Minibinder against the methyltransferase of Symmachiella: side chains at the interface

The target is a class I SAM-dependent methyltransferase from Symmachiella, and the sequence shown may be one domain of the protein. Enzymes of this class transfer a methyl group from S-adenosylmethionine to a substrate.

Target sequence: MSKVAQRGALIELIRDHFGQPQKGAQIGVCDGKTSEALLGSFGRLELLMIDKWSDQKDCRPAIQNTSRFSSRRQIFSCPTCHPKALELAPTAGLDFVIIDAGHLKNSYFRSMQDWFDKVKLGGLFCGCDYGKSDQPGVIEAVQRWAKKMGRGKADKFHVTKLGHVWWTTRVAE

The binder is a 66-residue helical minibinder. Mutations are tried one variant at a time on the parent, the best design so far, and a variant becomes the new parent only if it is a better predicted binder. All structures and binding effects here come from a computer model; none is measured.

Starting design, the first parent: SEEEEWQKFFLTNFGLLLEDSLQNNPKVVEQALAKVGVTLEELKKADAETKEKWYKEYIKAFAAAR

The two are predicted to dock like this:
Amino acid sequence: MSKVAQRGALIELIRDHFGQPQKGAQIGVCDGKTSEALLGSFGRLELLMIDKWSDQKDCRPAIQNTSRFSSRRQIFSCPTCHPKALELAPTAGLDFVIIDAGHLKNSYFRSMQDWFDKVKLGGLFCGCDYGKSDQPGVIEAVQRWAKKMGRGKADKFHVTKLGHVWWTTRVAE
Amino acid sequence: SEEEEWQKFFLTNFGLLLEDSLQNNPKVVEQALAKVGVTLEELKKADAETKEKWYKEYIKAFAAAR
Repeated sequence: MSKVAQRGALIELIRDHFGQPQKGAQIGVCDGKTSEALLGSFGRLELLMIDKWSDQKDCRPAIQNTSRFSSRRQIFSCPTCHPKALELAPTAGLDFVIIDAGHLKNSYFRSMQDWFDKVKLGGLFCGCDYGKSDQPGVIEAVQRWAKKMGRGKADKFHVTKLGHVWWTTRVAE
Repeated sequence: SEEEEWQKFFLTNFGLLLEDSLQNNPKVVEQALAKVGVTLEELKKADAETKEKWYKEYIKAFAAAR
């Protein structure tokens, strides 16, 4: 149930910030239901979908759930902070990045650290599971990143009313 | 190593990605094969670097078509 509310919050957030988002990345994909919702909600969106998917049983649903959007999604099976994944997005080339991987504080922080520079100036940087009781490392990771890395680079941090989504925008330094 | 780890995950799921591309976009598969300079049978036997190169050309072909 919380994933449905989280998807709704992500879609509402992106719609509020863009007329027509063109390029985005989802870092951590799982079964692709959120990717499907994003691609279905934004008809011009090209979505980069990065997840390691340790097993075909985990990757197959992501492919199947987004199959009708095959020309607008780029699936790459790789650890999310690996250079092979990072090179798929140019510096400042994405309208948005969604962090949804590595729920432990250090791996969540690493994903924020490595993917922020892919967000264009004025673009949306956001992530999942903020404030969830079974994932306390996410709040710690986001707060640490905002203090350490975000100063002068990201605007104020916000949390959506529903759905446990944190967000900010990339600003000119 | 992280280098070896990416190949493990990519290779694990490559067959699924190839099957999807053949089912949904066979002409784009052929365009990407030509750009890499391999046949489909060579691609299936290729190392992770060649498979990755082909797959990245495959997704680029959709961006160029728009």

The site centers on a target strand, R73 to S77, that offers both greasy and polar side chains. On one side lies a helix with C59, R60 and I63; on the other, a helix with K84, E87 and L88. Loops add K52, W53, D55, S70, S71, P79 and H82, and E46 sits on a neighboring strand. The binder covers this surface with helix 1 and helix 4. From helix 1, W6, F9, F10, N13, L16, L17 and D20 face the target; from helix 4, E49, E52, Y55, K56, I59 and F62 do, followed by R66 at the C-terminus.

The variant K56E reverses a charge on helix 4. In the parent, the binder's K56 lies against the target's F76 and L88, forms a salt bridge with E87 and hydrogen-bonds to the backbone of K84. The variant is predicted to bind about as well as the parent, which stays. The pose shifts, and E56 now rests against the target's K84. A plausible reason for the even result is that the new acid trades a basic partner for the acidic one it can no longer pair with.

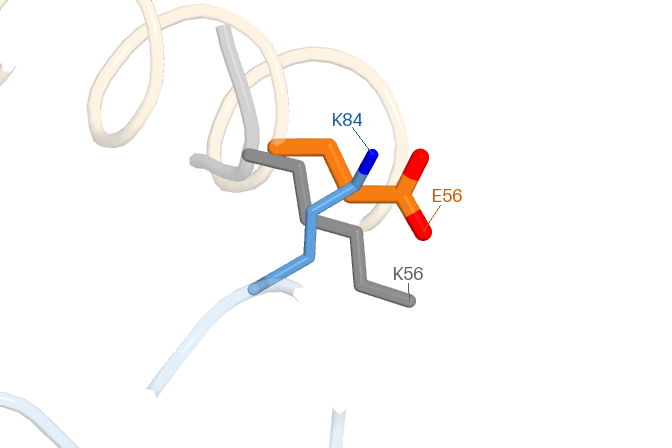
Close-up of K56E with the target's K84; the old side chain is gray, the new one orange and the target blue. Here and below, any dashes link polar atoms that lie close in one sampled model; the description keeps to bonds found in a majority of the models.

The next variant combines F10L and L16Y on helix 1 with E49R on helix 4. In the parent, the binder's F10 covers the target's F76, L16 lies against Q56, C59 and R60, and E49 forms a salt bridge with K84. The triple variant is a far poorer predicted binder, and the parent is kept. The model finds no trustworthy pose for it, so there are no new contacts to read. E49R would put a positive charge near K84, but nothing here separates its effect from the other two.

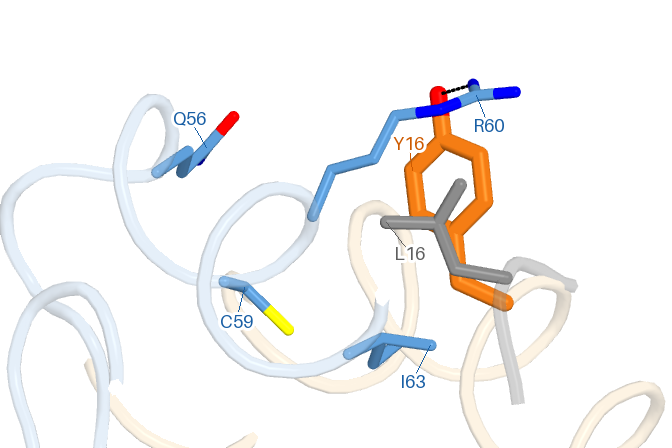
Close-up of L16Y with the target's Q56, C59, R60 and I63.

I59S swaps a greasy side chain on helix 4 for a small polar one. The parent's I59 rests on the target's Q74. In predicted binding the variant is level with the parent, which remains in place. S59 only grazes Q74, and the neighboring K56 loses its contacts with F76, L88 and the backbone of K84. Since Q74 is itself polar, little may depend on a greasy partner there, though the contacts do not show what offsets the losses at K56.

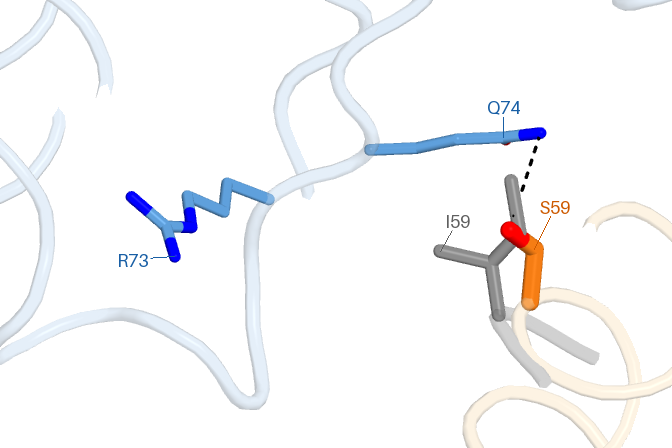
Close-up of I59S with the target's R73 and Q74.

F9S replaces a large aromatic on helix 1 with a small polar residue. The binder's F9 lies against the target's K52, S54 and P79, while its backbone hydrogen-bonds to S77. This variant scores about even with the parent in predicted binding, so the parent does not change. S9 keeps the backbone bond to S77, and its side chain adds hydrogen bonds to S77 and to the backbones of K52 and C78. These polar contacts probably make up for the lost aromatic surface.

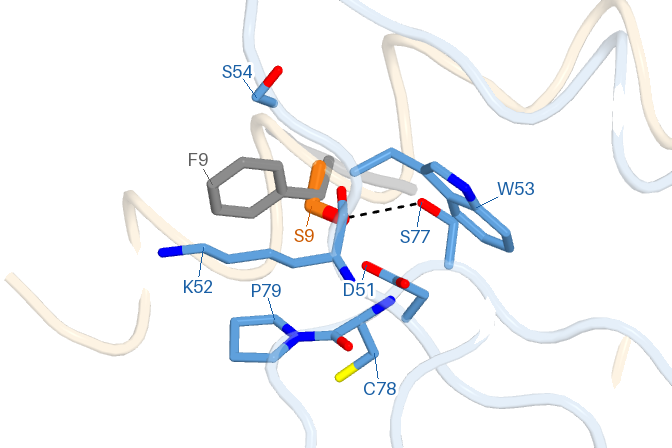
Close-up of F9S with the target's D51, K52, W53, S54, S77, C78 and P79.

E3M removes a charge near the start of helix 1, where the parent's E3 comes only loosely near the target's H82 and K84. The predicted binding is much the same as the parent's, and the parent carries on. M3 has no lasting contact with the target. Elsewhere, the binder's E49 loses its salt bridge with K84 while W6 gains contact with C78. The likely reason for so small an effect is that E3 contributes little contact to begin with.

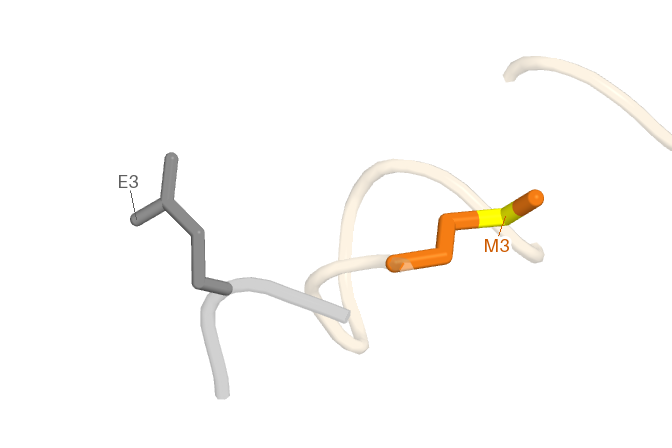
Close-up of E3M, with the old binder laid onto the new pose and no target residue near enough to be drawn.

R66Q acts at the binder's C-terminus. The parent's R66 forms a salt bridge with the target's E46, lies along it, and hydrogen-bonds to the backbone of S71. The variant scores far below the parent in predicted binding and is not adopted. Q66 merely skims E46 and S71, and E49 and K56 each lose a contact with K84. Glutamine is polar but uncharged, so losing the charge pairing with E46 is the likely cause.

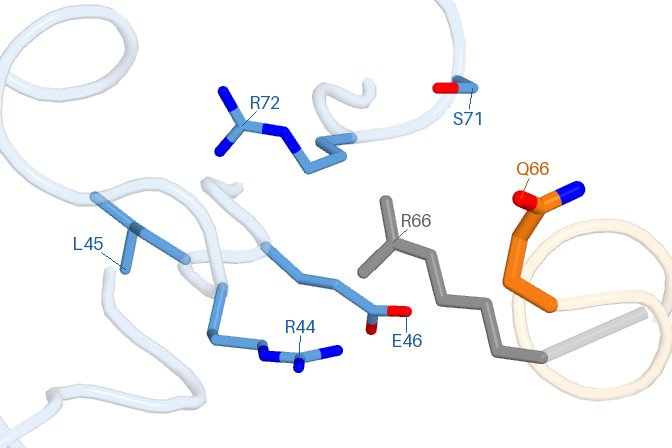
Close-up of R66Q with the target's R44, L45, E46, S71 and R72.

With E49N, an acid on helix 4 becomes its neutral amide. The parent's E49 forms a salt bridge with the target's K84. Predicted binding is essentially unchanged, and the parent stays. N49 touches K84 only lightly. K84 also has the binder's E52 as an acidic partner, which may be why this one salt bridge can be spared.

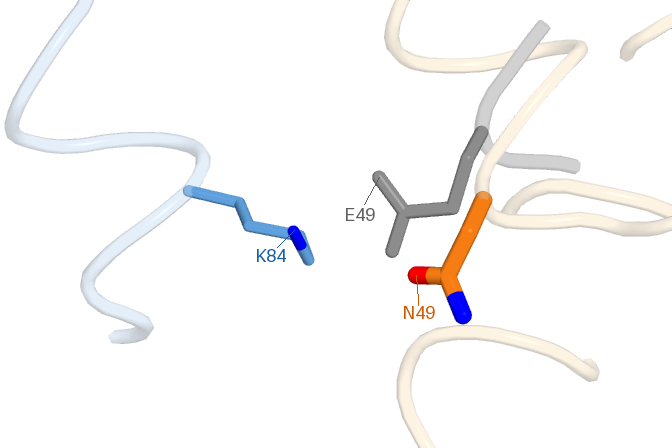
Close-up of E49N with the target's K84.

E3V returns to the start of helix 1, again replacing the acid that sits loosely near the target's H82 and K84. This variant is a poorer predicted binder than the parent, which is retained. V3 still grazes H82, E49 loses its salt bridge with K84, and W6 gains contact with C78. E3M shows the same two changes at E49 and W6 without the penalty, so the contacts do not explain the drop.

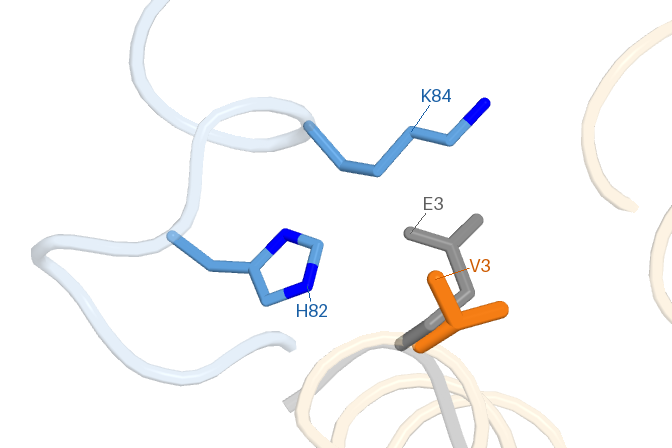
Close-up of E3V with the target's H82 and K84.

L17R puts a long, charged side chain in the middle of helix 1. The binder's L17 nestles against the target's I63 and I75. The variant is a far poorer predicted binder, and the parent holds its place. R17 still lies against I75 but loses I63; Y55 also lets go of I75, and E49 of K84. The likely reason is that a positive charge is poorly suited to a patch lined with isoleucines.

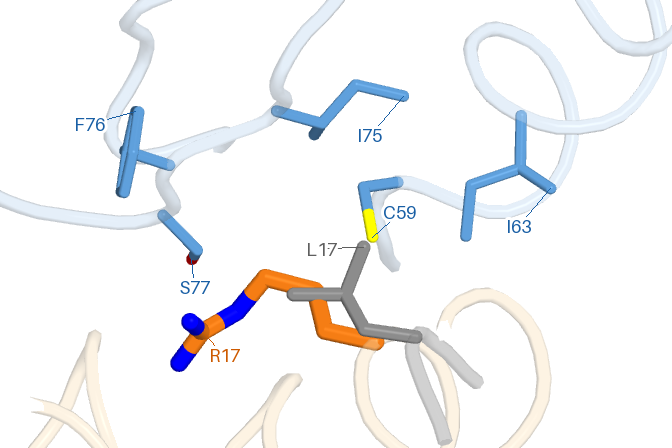
Close-up of L17R with the target's C59, I63, I75, F76 and S77.

Another variant joins E49D, I59A and R66M, all toward the C-terminal end of the binder. In the parent, E49 pairs with the target's K84, I59 rests on Q74, and R66 forms a salt bridge with E46 and bonds to the backbone of S71. The combination scores far below the parent in predicted binding and is dropped. D49 no longer reaches the target steadily, A59 lies against F76 with a backbone hydrogen bond to Q74, and M66 covers S71, R72 and R73. M66 cannot pair with E46, which agrees with R66Q, but the three mutations cannot be judged separately.

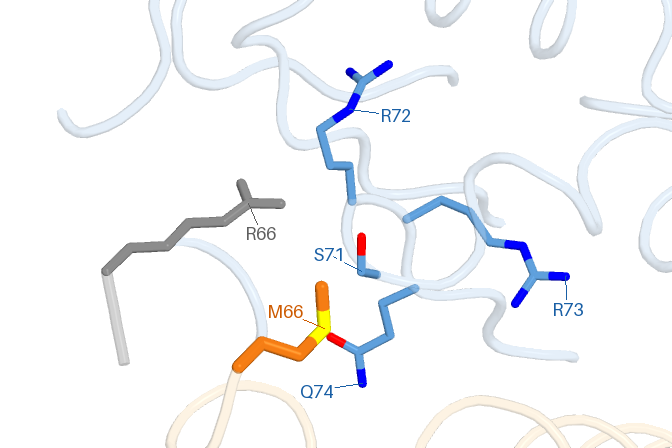
Close-up of R66M with the target's S71, R72, R73 and Q74, and the old binder laid onto the new pose.

E19I, A63R and R66K are also made together. The binder's E19 lies loosely near the target's R60, A63 has no lasting contact, and R66 holds E46 and the backbone of S71. This variant is a far poorer predicted binder, so the parent remains. The model does not settle on a reliable pose. Lysine keeps the positive charge at position 66, so charge alone does not account for the result, and the blame cannot be assigned among the three.

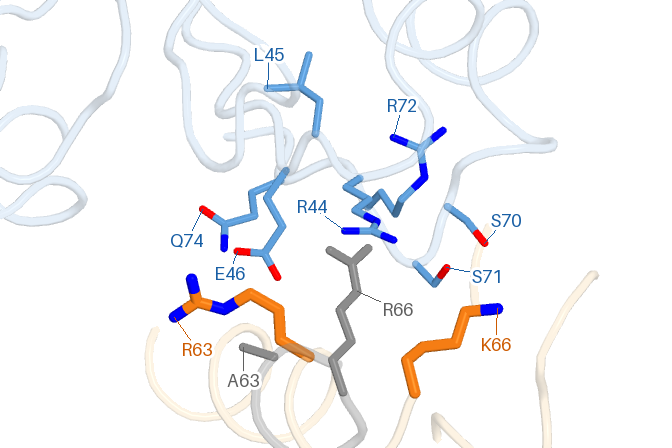
Close-up of R66K and A63R with the target's R44, L45, E46, S70, S71, R72 and Q74, the variant laid onto the earlier pose.

K56H revisits helix 4, where K56 lies against the target's F76 and L88, pairs with E87 and bonds to the backbone of K84. In predicted binding the variant falls below the parent, which is kept. H56 hydrogen-bonds to E87 and to the backbone of K84 and also rests on F76. So many contacts survive that they do not explain the loss, particularly as K56E, which reverses the charge, comes out even.

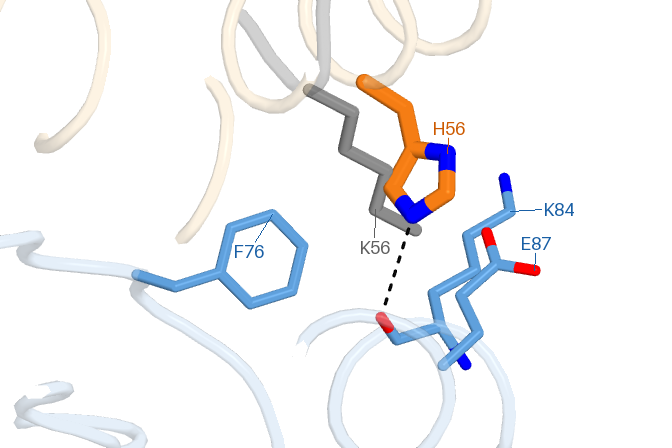
Close-up of K56H with the target's F76, K84 and E87, and the old binder laid onto the new pose.

D20N changes an acid near the end of helix 1 to its neutral amide. The parent's D20 forms a salt bridge with the target's R73 and lies against I63. The variant is a far poorer predicted binder and is set aside. No dependable pose emerges. Asparagine is close to aspartate in size but carries no charge, so the missing pairing with R73 is the probable cause.

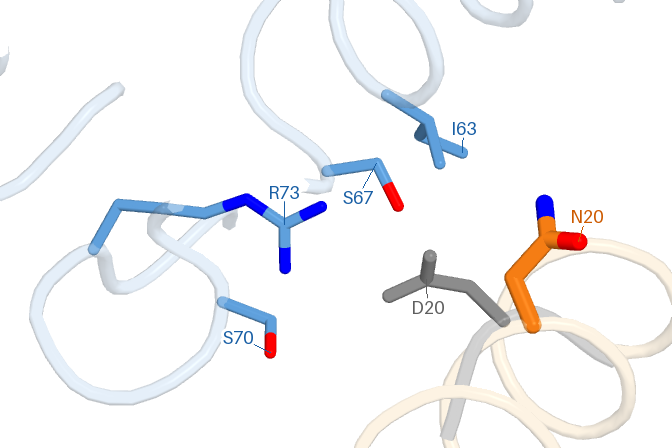
Close-up of D20N with the target's I63, S67, S70 and R73, the variant laid onto the earlier pose.

Y55R exchanges an aromatic for a positive charge in the middle of helix 4. The binder's Y55 lies against the target's I75 and F76, and its side chain hydrogen-bonds to the backbone of I75. Predicted binding drops far below the parent's, and the parent stays. The model cannot place this variant with confidence. Arginine probably gives poor cover to the greasy I75 and F76 that tyrosine shields.

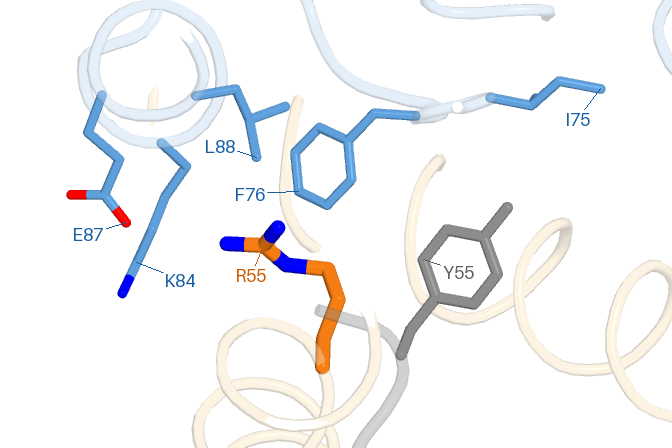
Close-up of Y55R with the target's I75, F76, K84, E87 and L88, the variant laid onto the earlier pose.

E52Y sits one turn earlier on helix 4. The parent's E52 forms a salt bridge with the target's K84 but also lies close to E87, another acid. The variant is a better predicted binder and becomes the new parent. Y52 covers F76, K84 and L88, and its side chain hydrogen-bonds to E87 and to the backbone of K84. The likely gain is broad aromatic cover plus a polar group, without the repulsion between two acids.

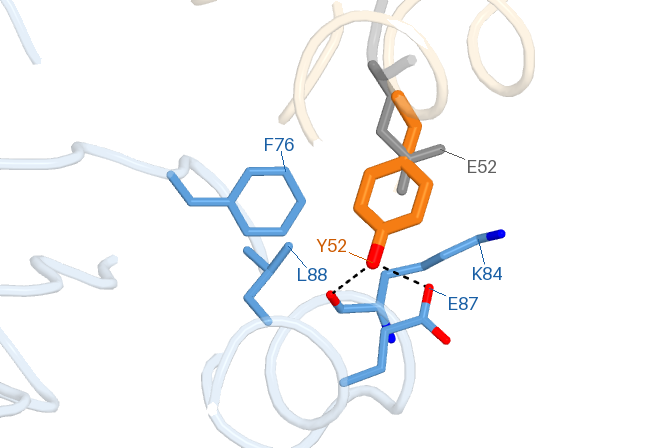
Close-up of E52Y with the target's F76, K84, E87 and L88.

On this new parent, F9A, L17I and N25H are combined. The binder's F9 lies against the target's K52, W53 and P79 with its backbone bonded to S77, L17 rests on I75, and N25, in the loop after helix 1, only skirts S70 and S71. The variant scores above the parent in predicted binding, and all three mutations are carried forward. A9 keeps K52 and the backbone bond, I17 stays on I75, and H25 lies against S71 and bonds to the backbone of S70. H25 supplies the clearest new contact, but the gain belongs to the set.

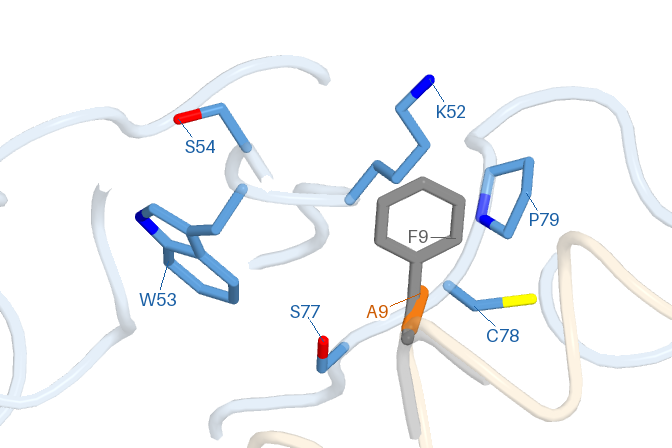
Close-up of F9A with the target's K52, W53, S54, S77, C78 and P79.

D20E lengthens the acid on helix 1 that pairs with the target's R73 and touches I63. The variant is predicted to bind about as well as the parent, and the parent is unchanged. E20 keeps both contacts, while W6, N13 and N24 each lose a minor one. Keeping the negative charge beside R73 probably explains why this substitution is tolerated where D20N is not.

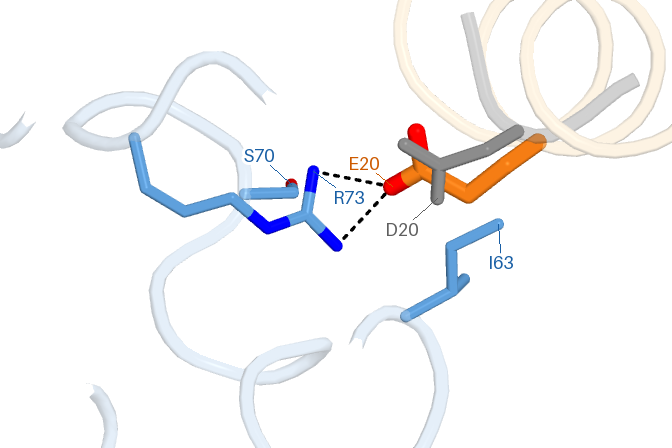
Close-up of D20E with the target's I63, S70 and R73.

W6Q trades a large aromatic near the start of helix 1 for a smaller polar side chain. The parent's W6 spans the target's P79, H82 and K84. The variant is a far poorer predicted binder, and the parent is retained. The pose shifts: Q6 only skims K52 and P79, A9 loses its backbone bond to S77, and K8 its salt bridge with D55. The loss of tryptophan's broad surface is the likely origin.

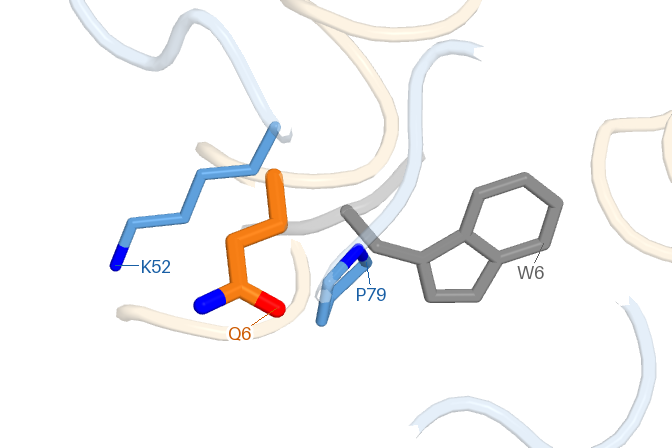
Close-up of W6Q with the target's K52 and P79, and the old binder laid onto the new pose.

F62L replaces an aromatic near the end of helix 4 with a smaller greasy residue. The binder's F62 lies against the target's S71 and Q74. The variant is a better predicted binder than the parent and takes its place. L62 stays on S71 but leaves Q74, and a few contacts elsewhere disappear. The contacts therefore do not account for the gain; they show only that a smaller greasy side chain is enough here.

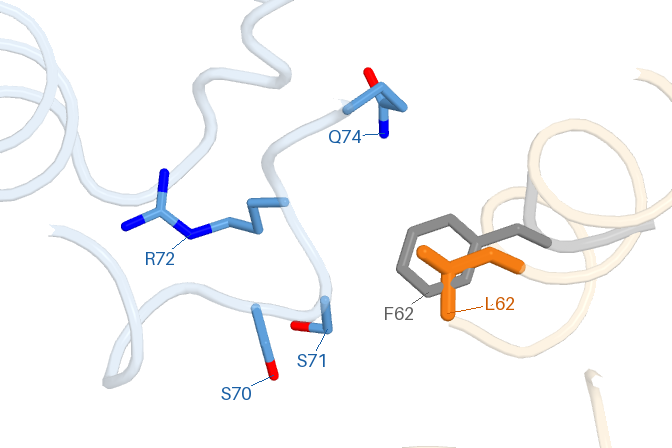
Close-up of F62L with the target's S70, S71, R72 and Q74.

This last variant is the overall best. It carries F9A, L17I, N25H, E52Y and F62L, and is a far better predicted binder than the starting design, with a confidently modelled interface.

Final design: SEEEEWQKAFLTNFGLILEDSLQNHPKVVEQALAKVGVTLEELKKADAETKYKWYKEYIKALAAAR

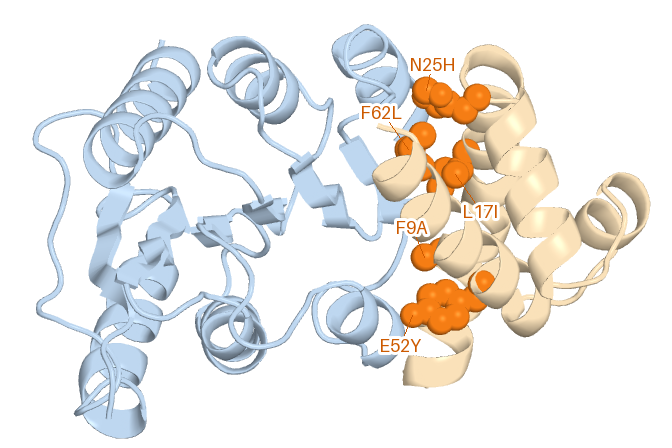
The whole final complex, with the target pale blue, the binder pale orange and the side chains that differ from the start as orange spheres.

What the predictions favor at this site is greasy cover over the central strand, held at its edges by well-placed charges. On helix 1, position 6 needs a broad aromatic to span the target's P79, H82 and K84, and glutamine is a poor substitute. Position 17 suits a greasy residue against I75: leucine serves, isoleucine is accepted within a successful set, and arginine should be avoided. Position 20 needs an acid for R73; aspartate and glutamate both do, but the neutral asparagine does not. Position 9 is forgiving: serine holds even, and alanine appears in a successful set.

On helix 4, tyrosine at 52 is the clearest single gain, covering F76, K84 and L88 while bonding to E87. Position 55 also favors tyrosine, over I75 and F76, and arginine there is costly. Leucine is preferred to phenylalanine at 62, for reasons the contacts leave open. Arginine at 66 is best kept for E46 and S71: glutamine alone is costly, while methionine and lysine fail only in company, so their own effects are uncertain. Histidine at 25 is promising beside S70 and S71, but its share of the gain is unknown.

Some positions matter less. Changes at 49 and 59 can be neutral, as E49N and I59S show in the starting design. Position 56 accepts glutamate there but not histidine, and position 3 accepts methionine but not valine, neither for a reason the contacts reveal. The main things to avoid are a positive charge against the target's I63, I75 and F76, and the loss of the charged partners of R73 and E46.